# Editing an antibody Fv against KhpA

The target was the RNA-binding protein KhpA from an Armatimonadota bacterium, possibly a single domain of it.

Target sequence: MGYGEFVEYCVKGLVANPEAVDIEVIEEGDAYVVRIKTDPEDVGKVIGKNGRLITAIRSIVSAAAEKKGEKAFVKVLTDSDE

Starting Fv: VH: QVQLQESGPGLVKPSETLSLTCTVSGGSISDRNYMWGWIRQPPGKGLEWIGSIFYSGSTYYNPSLKSRVTISVDTSKNQFSLKMNSMTAADTAVYYCARESRTIKNGPGDKYGWYFAYWGQGTLVTVSS VL: QSALTQPPSVSGAPGQRVAISCTGSSANDLSGILVHWYQQLPRTAPKLLIYGDNKRPSGVPDRFSGSQSGTSASLVITGLQPEDEADYFCQSDDSDGKVLVFGTGTKVTVL

A model of the two together, with the target as the first chain:
């Protein structure tokens, strides 16, 4: 099971609109980056209270990466910024 | 760019329902990236958030007002509205509508929040006999 | 439910530095939440001044800055000017992002 498949499974379970979930895994330098895109209304549901949900996802991905001798990071994407 | 304009009665009798509308121009009420909010300010006092709505209809209300507040969207007119039942003199305030943006600060645990980037000019609502 | 606490007033002479604190209650820790700041000039709507703890929207002078540490946030005005005489509000959401909360407000007086 890859990082993208794991993160997608988790995120689809947290959001109101699972059909809008799009997970992309890219390589940056010597690491993988799992990029999470959701319905804009669901972003807070992935992050969770005090960031607890996204932190849990990152911890598992990081542990799985360490077991493989890899580096992996998780990023929640957003379209809006002031 | 985006502009918001409150409209509705300036005077409401005690026990009656306040009905206000916010007209959005220079942007679309249907943009799912934003929430649309109502805030009030009694004369000489601080700001109180009333509630916010996504285009989808998902709403969040100040718990202290929730029992008498309804916020809704009318996409055909590019508007959102506030209804507040059972008005009293304590509800006399300037009422503002606003567009809310979200921001994320990534880190070990992400920080996430909503803020009021664009405000209407406000409309005074007086509750009096 | 708890409001964010701010000092009721601060004052300073032109050119001086003033700071405004914004403190959560013991039940509402700010360490996981972003804080935003608004300026309200007399008889006007509030205007966004700082968002995301420390970001300035276009058009806001760099003499305004924000920071957050632990359970509190701070707005700093350096080089205080007469036009800075206004009310200032902090704002956050509860840790769930479902309830938005304003601070109690601070009047800045320029002496």
């Amino acid at each position: 099971m890859g990082y993208g498949e794991f993160v997608e499974y988790c995120v689809k379970g947290l959001v109101a609109n699972p059909e809008a979930v799009d997970i992309e895994v890219i390589e940056e330098g010597d690491a993988y980056v799992v990029r999470i895109k959701t319905d804009p209304e669901d972003v807070g549901k992935v992050i969770g209270k005090n960031g607890r949900l996204i932190t849990a996802i990152r911890s598992i991905v990081s542990a799985a990466a360490e077991k493989k001798g890899e580096k992996a990071f998780v990023k929640v994407l957003t379209d809006s910024d002031e | 760019q985006v502009q918001l304009q409150e409209s509705g009665p300036g005077l409401v009798k005690p026990s009656e329902t306040l009905s206000l509308t916010c007209t959005v121009s220079g942007g679309s009420i249907s943009d799912r990236n934003y929430m649309w909010g109502w805030i009030r300010q009694p004369p000489g006092k601080g700001l109180e958030w009333i509630g916010s709505i996504f285009y989808s209809g998902s709403t969040y209300y100040n718990p202290s007002l929730k029992s008498r507040v309804t916020i809704s969207v009318d996409t055909s007119k590019n508007q959102f509205s506030l209804k507040m039942n059972s008005m009293t003199a304590a509800d006399t305030a300037v009422y503002y509508c606003a567009r809310e943006s979200r921001t994320i600060k990534n880190g070990p645990g992400d920080k996430y929040g909503w803020y009021f980037a664009y405000w209407g000019q406000g409309t005074l609502v007086t509750v009096s006999s | 439910q708890s409001a964010l606490t701010q000092p009721p007033s601060v004052s300073g002479a032109p050119g001086q530095r003033v700071a405004i604190s914004c403190t959560g209650s013991s039940a509402n820790d700010l360490s996981g939440i972003l804080v935003h700041w608004y300026q309200q000039l007399p008889r006007t709507a509030p205007k966004l001044l700082i968002y995301g703890d420390n970001k300035r929207p276009s058009g806001v002078p760099d003499r305004f800055s924000g920071s957050q540490s632990g359970t509190s946030a701070s707005l700093v005005i350096t080089g205080l000017q007469p036009e800075d005489e206004a009310d200032y509000f902090c704002q956050s959401d509860d840790s769930d992002g479902k309830v938005l909360v304003f601070g109690t407000g601070t009047k800045v007086t320029v002496l």

The site on the target combined helical residues (P40, E41, V43, G44, I47, I54, R58), a strand from V74 to L77, and adjoining loops carrying K49, N50 and T78. Numbering runs sequentially along each chain rather than by an antibody scheme, and binder residues are marked heavy or light. All structures and binding changes here were computed, not observed. Each set of edits was made on the best design so far, called the working design.

## Heavy N33R, G109A and Y112R

Heavy N33R, G109A and Y112R gave a far poorer predicted binder than the start. Heavy N33 in CDR-H1 had rested against target P40, while in CDR-H3, heavy G109 had grazed target T55 and R58 and heavy Y112 had covered target V43, G44 and I47. The variant could not be placed reliably. Putting a charge over that nonpolar patch was a plausible cause, though not an isolated one.

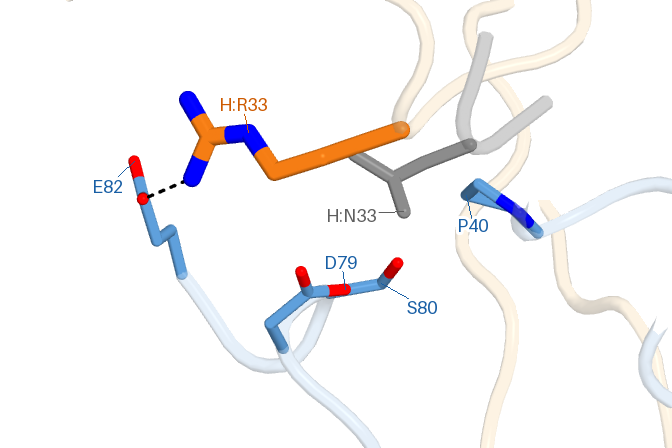
Heavy N33R near target P40, D79, S80 and E82, with the old side chain gray, the new one orange and target residues blue. Each close-up shows one of several predicted models, with close polar atoms joined by dashes; some don't hold up in repeat predictions, and the text doesn't count them.

## Heavy N33L, Y115T and Y118R

The design with heavy N33L, Y115T and Y118R ranked far worse. Heavy Y115 had lain against the target's terminal E82, which heavy Y118 only brushed. Removing both CDR-H3 rings may have disturbed the loop's support, but there was no dependable pose to check this against.

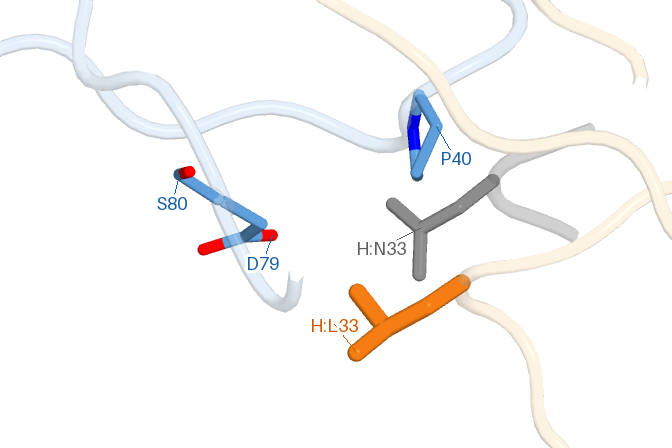
Heavy N33L beside target P40, D79 and S80.

## Heavy R32Q and G109D, light S95T

Predicted affinity decreased sharply with heavy R32Q, heavy G109D and light S95T. Heavy R32 had formed salt bridges with target D39 and E41, which neutral glutamine cannot do, and light S95 had touched target K49. The new contacts were uncertain, leaving the cause unresolved.

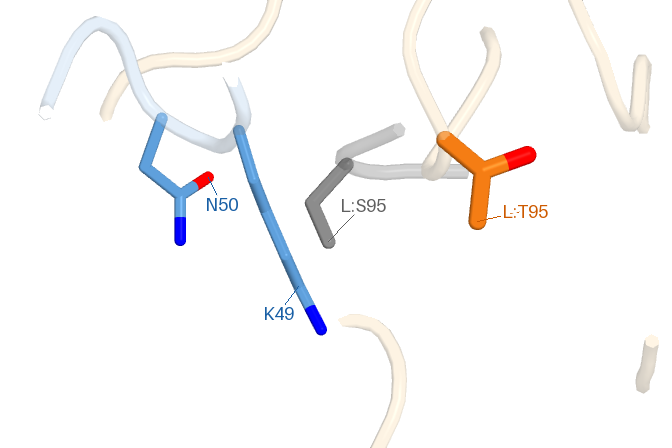
Light S95T near target K49 and N50, laid onto the earlier design's pose.

## Heavy F54L, S101F and Y112F

Heavy F54L, S101F and Y112F were predicted to weaken binding. They removed the CDR-H2 ring that met target E41, replaced a serine hydrogen-bonded to target E82, and took the hydroxyl off the ring over target V43, G44 and I47. Without a trustworthy pose, these effects could not be separated.

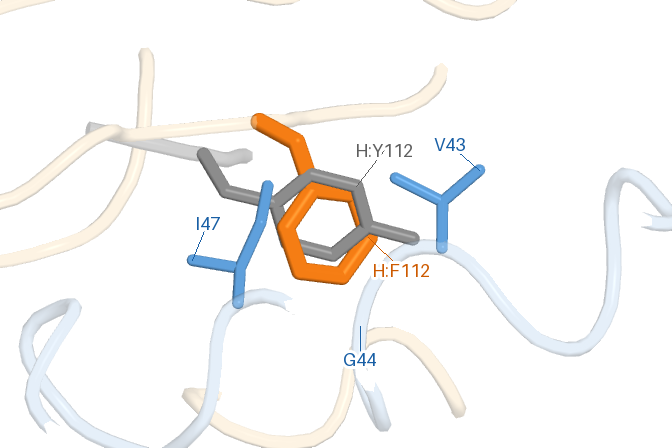
Heavy Y112F with target V43, G44 and I47.

## Heavy F54L and G107S, light Y51F

Combining heavy F54L and G107S with light Y51F produced a poorer predicted binder. The backbone of heavy G107 had hydrogen-bonded to target R58, and light Y51, a framework residue, to the backbone of target E82. Serine restricts a backbone more than glycine does, and phenylalanine lacks tyrosine's hydroxyl. Either could have mattered, as could the lost heavy F54 ring, but the variant's placement was unclear.

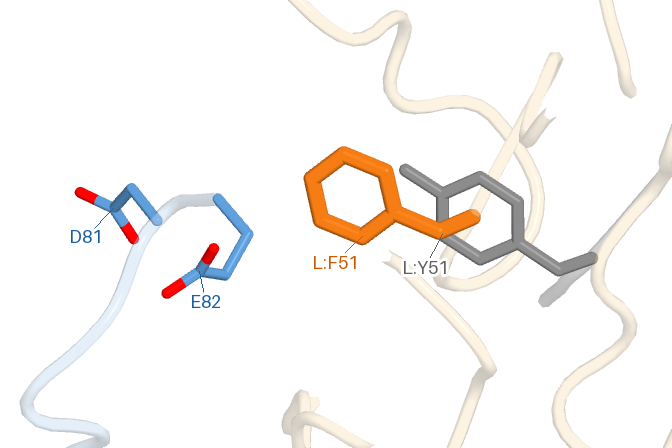
Light Y51F next to target D81 and E82.

## Heavy R32K, S58T and R102Y

With heavy R32K, S58T and R102Y, the modelled interface improved, and this became the working design. Heavy Y102 kept the arginine's packing against target P40 and V43 and its hydrogen bond to T78. It lost the bond to the P40 backbone, but added packing against target T78 and S80 and a backbone hydrogen bond to S80. Heavy T58 hydrogen-bonded to target E41, which serine had scarcely reached.

Heavy K32, meanwhile, gave up the salt bridges to target D39 and E41. The broader aromatic packing and new hydrogen bonds may have outweighed that loss, though no edit was tested alone.

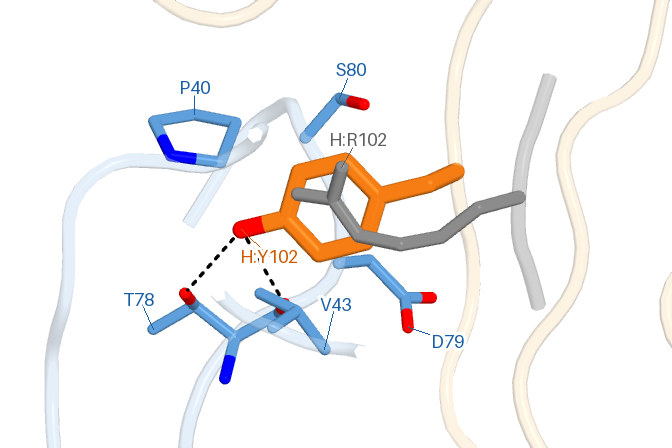
Heavy R102Y among target P40, V43, T78, D79 and S80.

## Heavy S56E, N106D and D110E

Heavy S56E, N106D and D110E ranked far worse than the new working design. Heavy S56 had sat near target E41, so glutamate there may have been repelled. Heavy N106 had leaned on target K75, and heavy D110 had paired with target R58 while touching I47 and I54. No reliable pose showed how the replacements fitted.

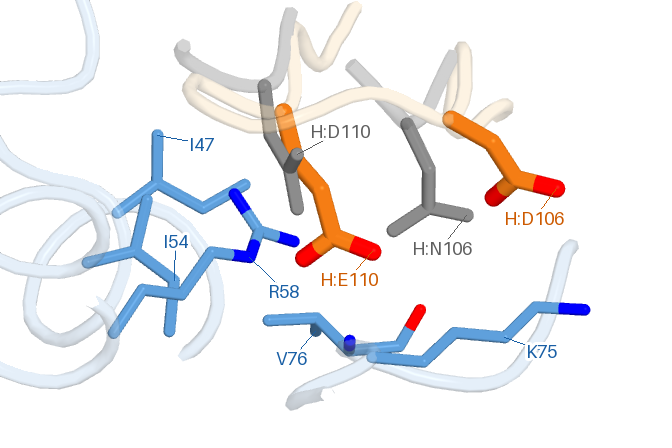
Heavy D110E and N106D with target I47, I54, R58, K75 and V76, laid onto the earlier design's pose.

## Heavy S56D, I104H and Y112N

Heavy S56D, I104H and Y112N were predicted to weaken binding greatly. Heavy I104 had contacted target V43 and V76, and heavy Y112 the patch around target I47. The new arrangement was uncertain, but polar side chains probably covered these greasy surfaces poorly, and an acid had again been placed near target E41.

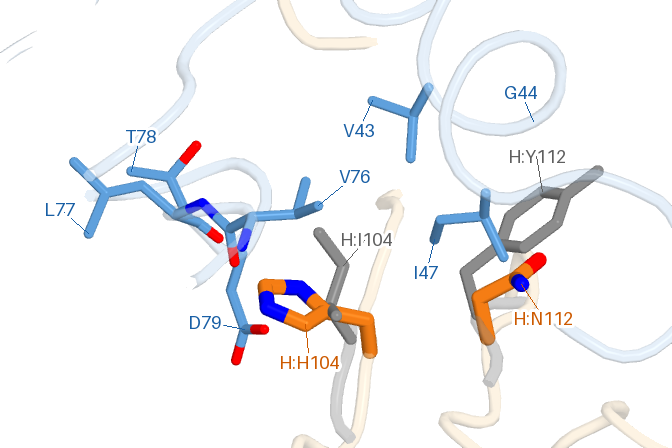
Heavy I104H and Y112N near target V43, G44, I47 and V76, laid onto the earlier design's pose.

## Heavy Y34H, R99I and T103S

Predicted affinity was essentially unchanged by heavy Y34H, R99I and T103S, and they were not kept. Heavy Y34 had only skimmed target S80, and neither the other original residues nor the replacements held a lasting target contact. Elsewhere, heavy N33 gained a hydrogen bond to target D79 while heavy P108 lost one to target T55, perhaps an even trade.

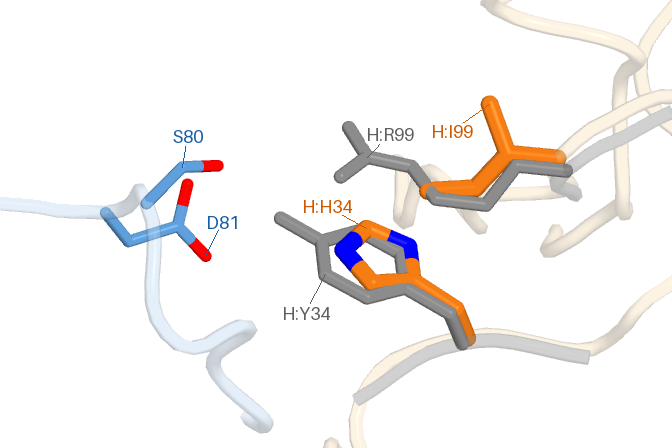
Heavy Y34H and R99I with target S80 and D81.

## Heavy N33V, G109S and Y112T

The modelled interface deteriorated with heavy N33V, G109S and Y112T. Heavy V33 added contact with target P40, and heavy S109 stayed peripheral. Heavy T112, however, reached only target I47, where tyrosine had also covered V43 and G44. Heavy Y102 and I104 lost some packing too, suggesting that the large ring helped seat the loop.

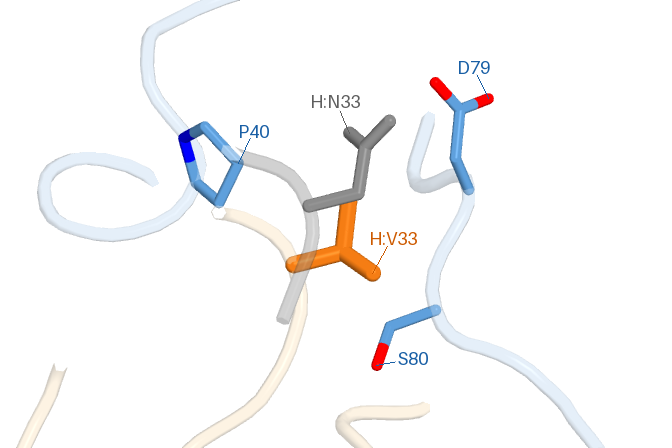
Heavy N33V beside target P40, D79 and S80.

## Light G32W

Light G32W ranked about the same as the working design and was not carried forward. Tryptophan in CDR-L1 settled against target N50, which glycine had hardly met. Heavy F54 lost its contact with target P40, though, and heavy P108 its hydrogen bond to target T55, possibly cancelling any benefit.

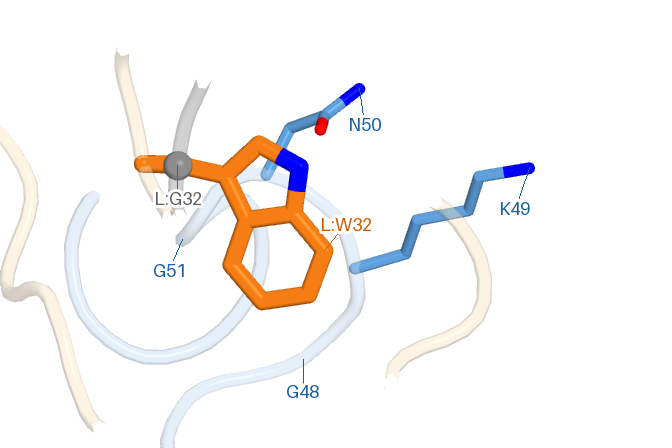
Light G32W alongside target G48, K49, N50 and G51.

## Heavy D110V

Heavy D110V alone gave a far better predicted binder and became the working design. Aspartate had made a salt bridge with target R58 while lying against I47 and I54. Valine packed against all three, and the backbone hydrogen bond from heavy P108 moved from target T55 to R58.

Burying a carboxylate beside isoleucines strips away its water, a cost the salt bridge probably failed to repay. Valine appeared to suit that surface while target R58 still found a polar partner in the loop's backbone.

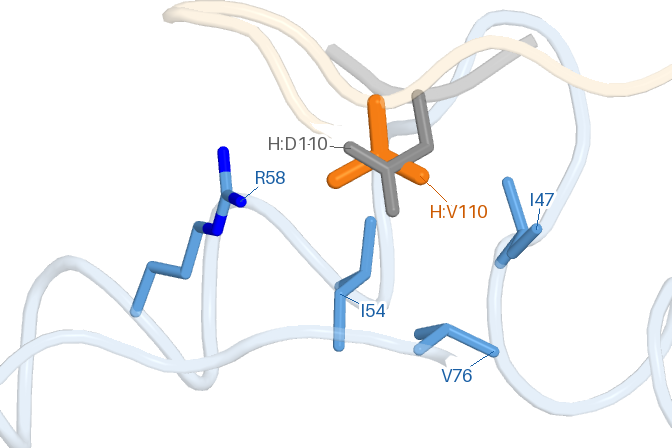
Heavy D110V among target I47, I54, R58 and V76.

## Heavy G109I, light G32V and D96E

Predicted affinity increased with heavy G109I, light G32V and light D96E, and all three entered the working design. Light E96 in CDR-L3 lay against target K49, whereas the shorter aspartate had met G44. Light V32 made fuller contact with target N50, and light S95 gained a hydrogen bond to that residue. Heavy I109, like glycine, only grazed target R58, so the light chain offered the likelier explanation, although the edits were not separated.

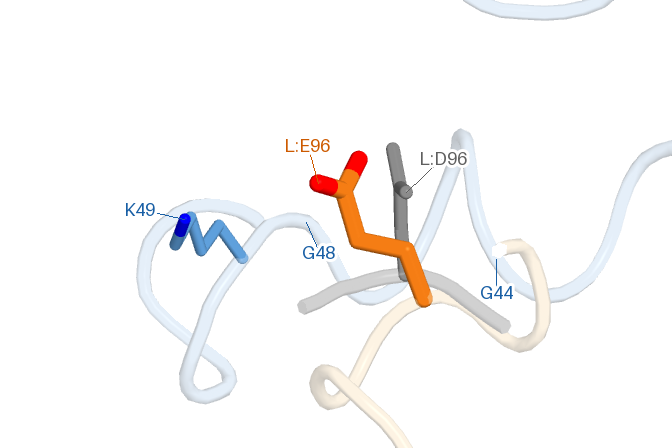
Light D96E near target G44, G48 and K49.

## Heavy F54M, Y102W and I109V

Heavy F54M, Y102W and I109V made a much poorer predicted binder. Heavy M54 retained the contact with target E41 but lost P40, and heavy V109 no longer touched the target consistently. Heavy W102 met target P40, V43 and T78, just as tyrosine had. Heavy T58 and I104 lost packing on target E41 and L77 respectively, but these shifts only partly explained so large a drop.

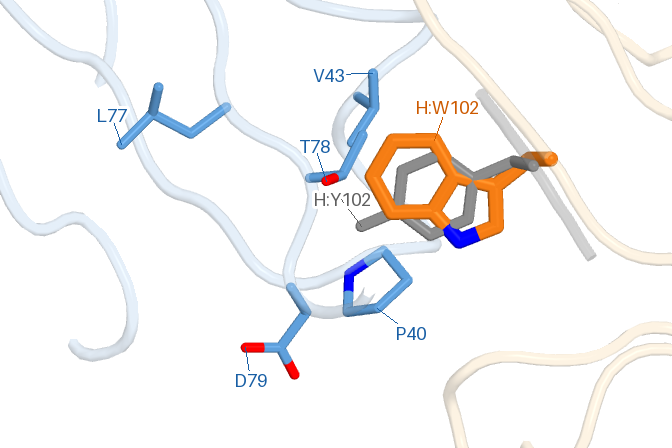
Heavy Y102W with target P40, V43, L77, T78 and D79.

## Heavy F54H and I109D, light D94Q

The modelled interface deteriorated severely with heavy F54H, heavy I109D and light D94Q. Histidine merely brushed target E41, where phenylalanine had rested on both P40 and E41. The other edited positions had little contact before or after. Heavy S56 also lost its hydrogen bond to target E41, and heavy V110 its packing on target R58, suggesting a looser fit in both regions.

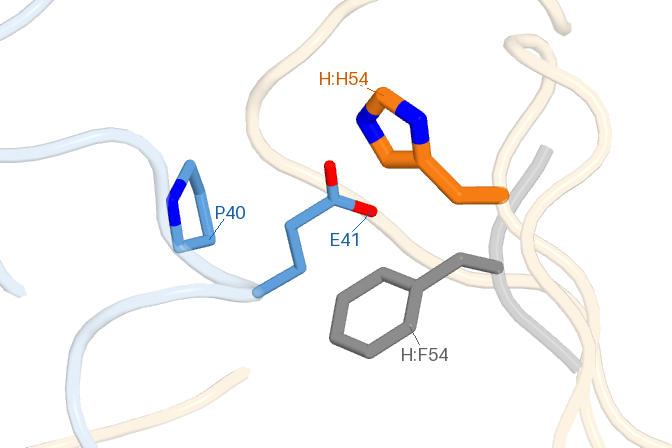
Heavy F54H beside target P40 and E41.

## Heavy N106G, light S95R and E96D

The design carrying heavy N106G, light S95R and light E96D ranked far worse. Glycine lost the asparagine's packing against target K75 and its hydrogen bond to the V76 backbone. Light R95 exchanged hydrogen bonds with target N50 for contact with the like-charged K49, which light D96 now scarcely reached. Losses along both the target's strand and its loop probably added up.

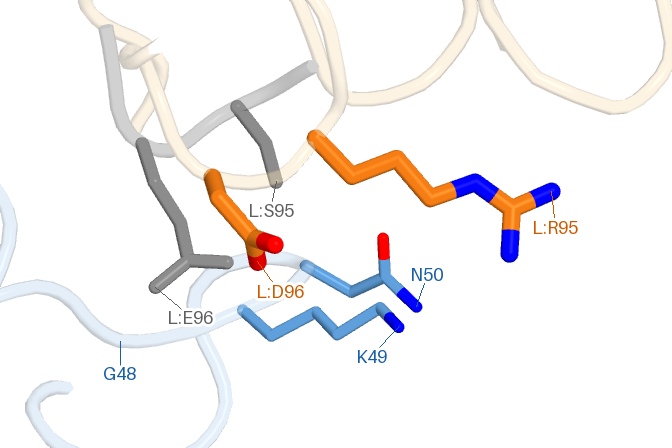
Light S95R and E96D near target G48, K49 and N50.

## The best design and what the predictions favored

The best design carried heavy R32K, S58T, R102Y, G109I and D110V with light G32V and D96E. It ranked far better than the start, and its interface was predicted with confidence.

Final Fv: VH: QVQLQESGPGLVKPSETLSLTCTVSGGSISDKNYMWGWIRQPPGKGLEWIGSIFYSGTTYYNPSLKSRVTISVDTSKNQFSLKMNSMTAADTAVYYCARESYTIKNGPIVKYGWYFAYWGQGTLVTVSS VL: QSALTQPPSVSGAPGQRVAISCTGSSANDLSVILVHWYQQLPRTAPKLLIYGDNKRPSGVPDRFSGSQSGTSASLVITGLQPEDEADYFCQSDDSEGKVLVFGTGTKVTVL

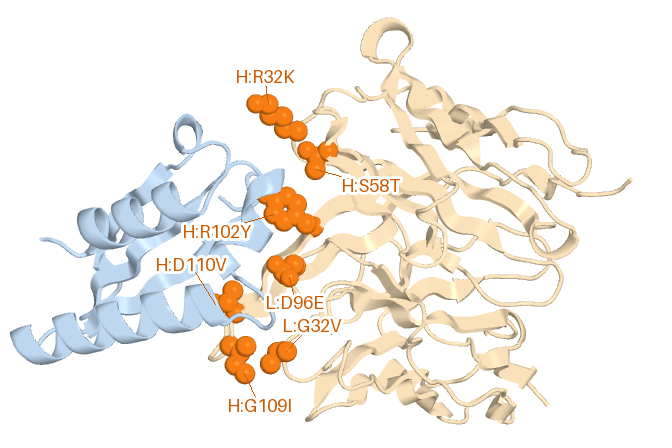
The whole final complex, with the target pale blue, the binder pale orange and side chains that differ from the start as orange spheres.

The predictions favored a largely hydrophobic CDR-H3 face: heavy Y102 on target P40, V43 and T78, heavy I104 between target V43 and the strand, and heavy Y112 over target V43, G44 and I47. The clearest evidence was for a small nonpolar side chain at heavy 110, against target I47 and I54, even at the price of a salt bridge.

Around that core, they favored neutral hydrogen-bonding groups: heavy S56 and T58 for target E41, heavy N106 for the target V76 backbone, the backbone of heavy G107 and P108 for target R58, and light S95 for target N50. Heavy F54 supplied a ring over target P40 and E41, light V32 a nonpolar contact with target N50, and light E96 a longer acid beside target K49.

The predictions argued against acids at heavy 56, polar replacements for heavy I104 or Y112, and replacing heavy F54, heavy N106 or light S95. Those edits were only tried in combinations, so each warning is less certain than the preference for valine over aspartate at heavy 110.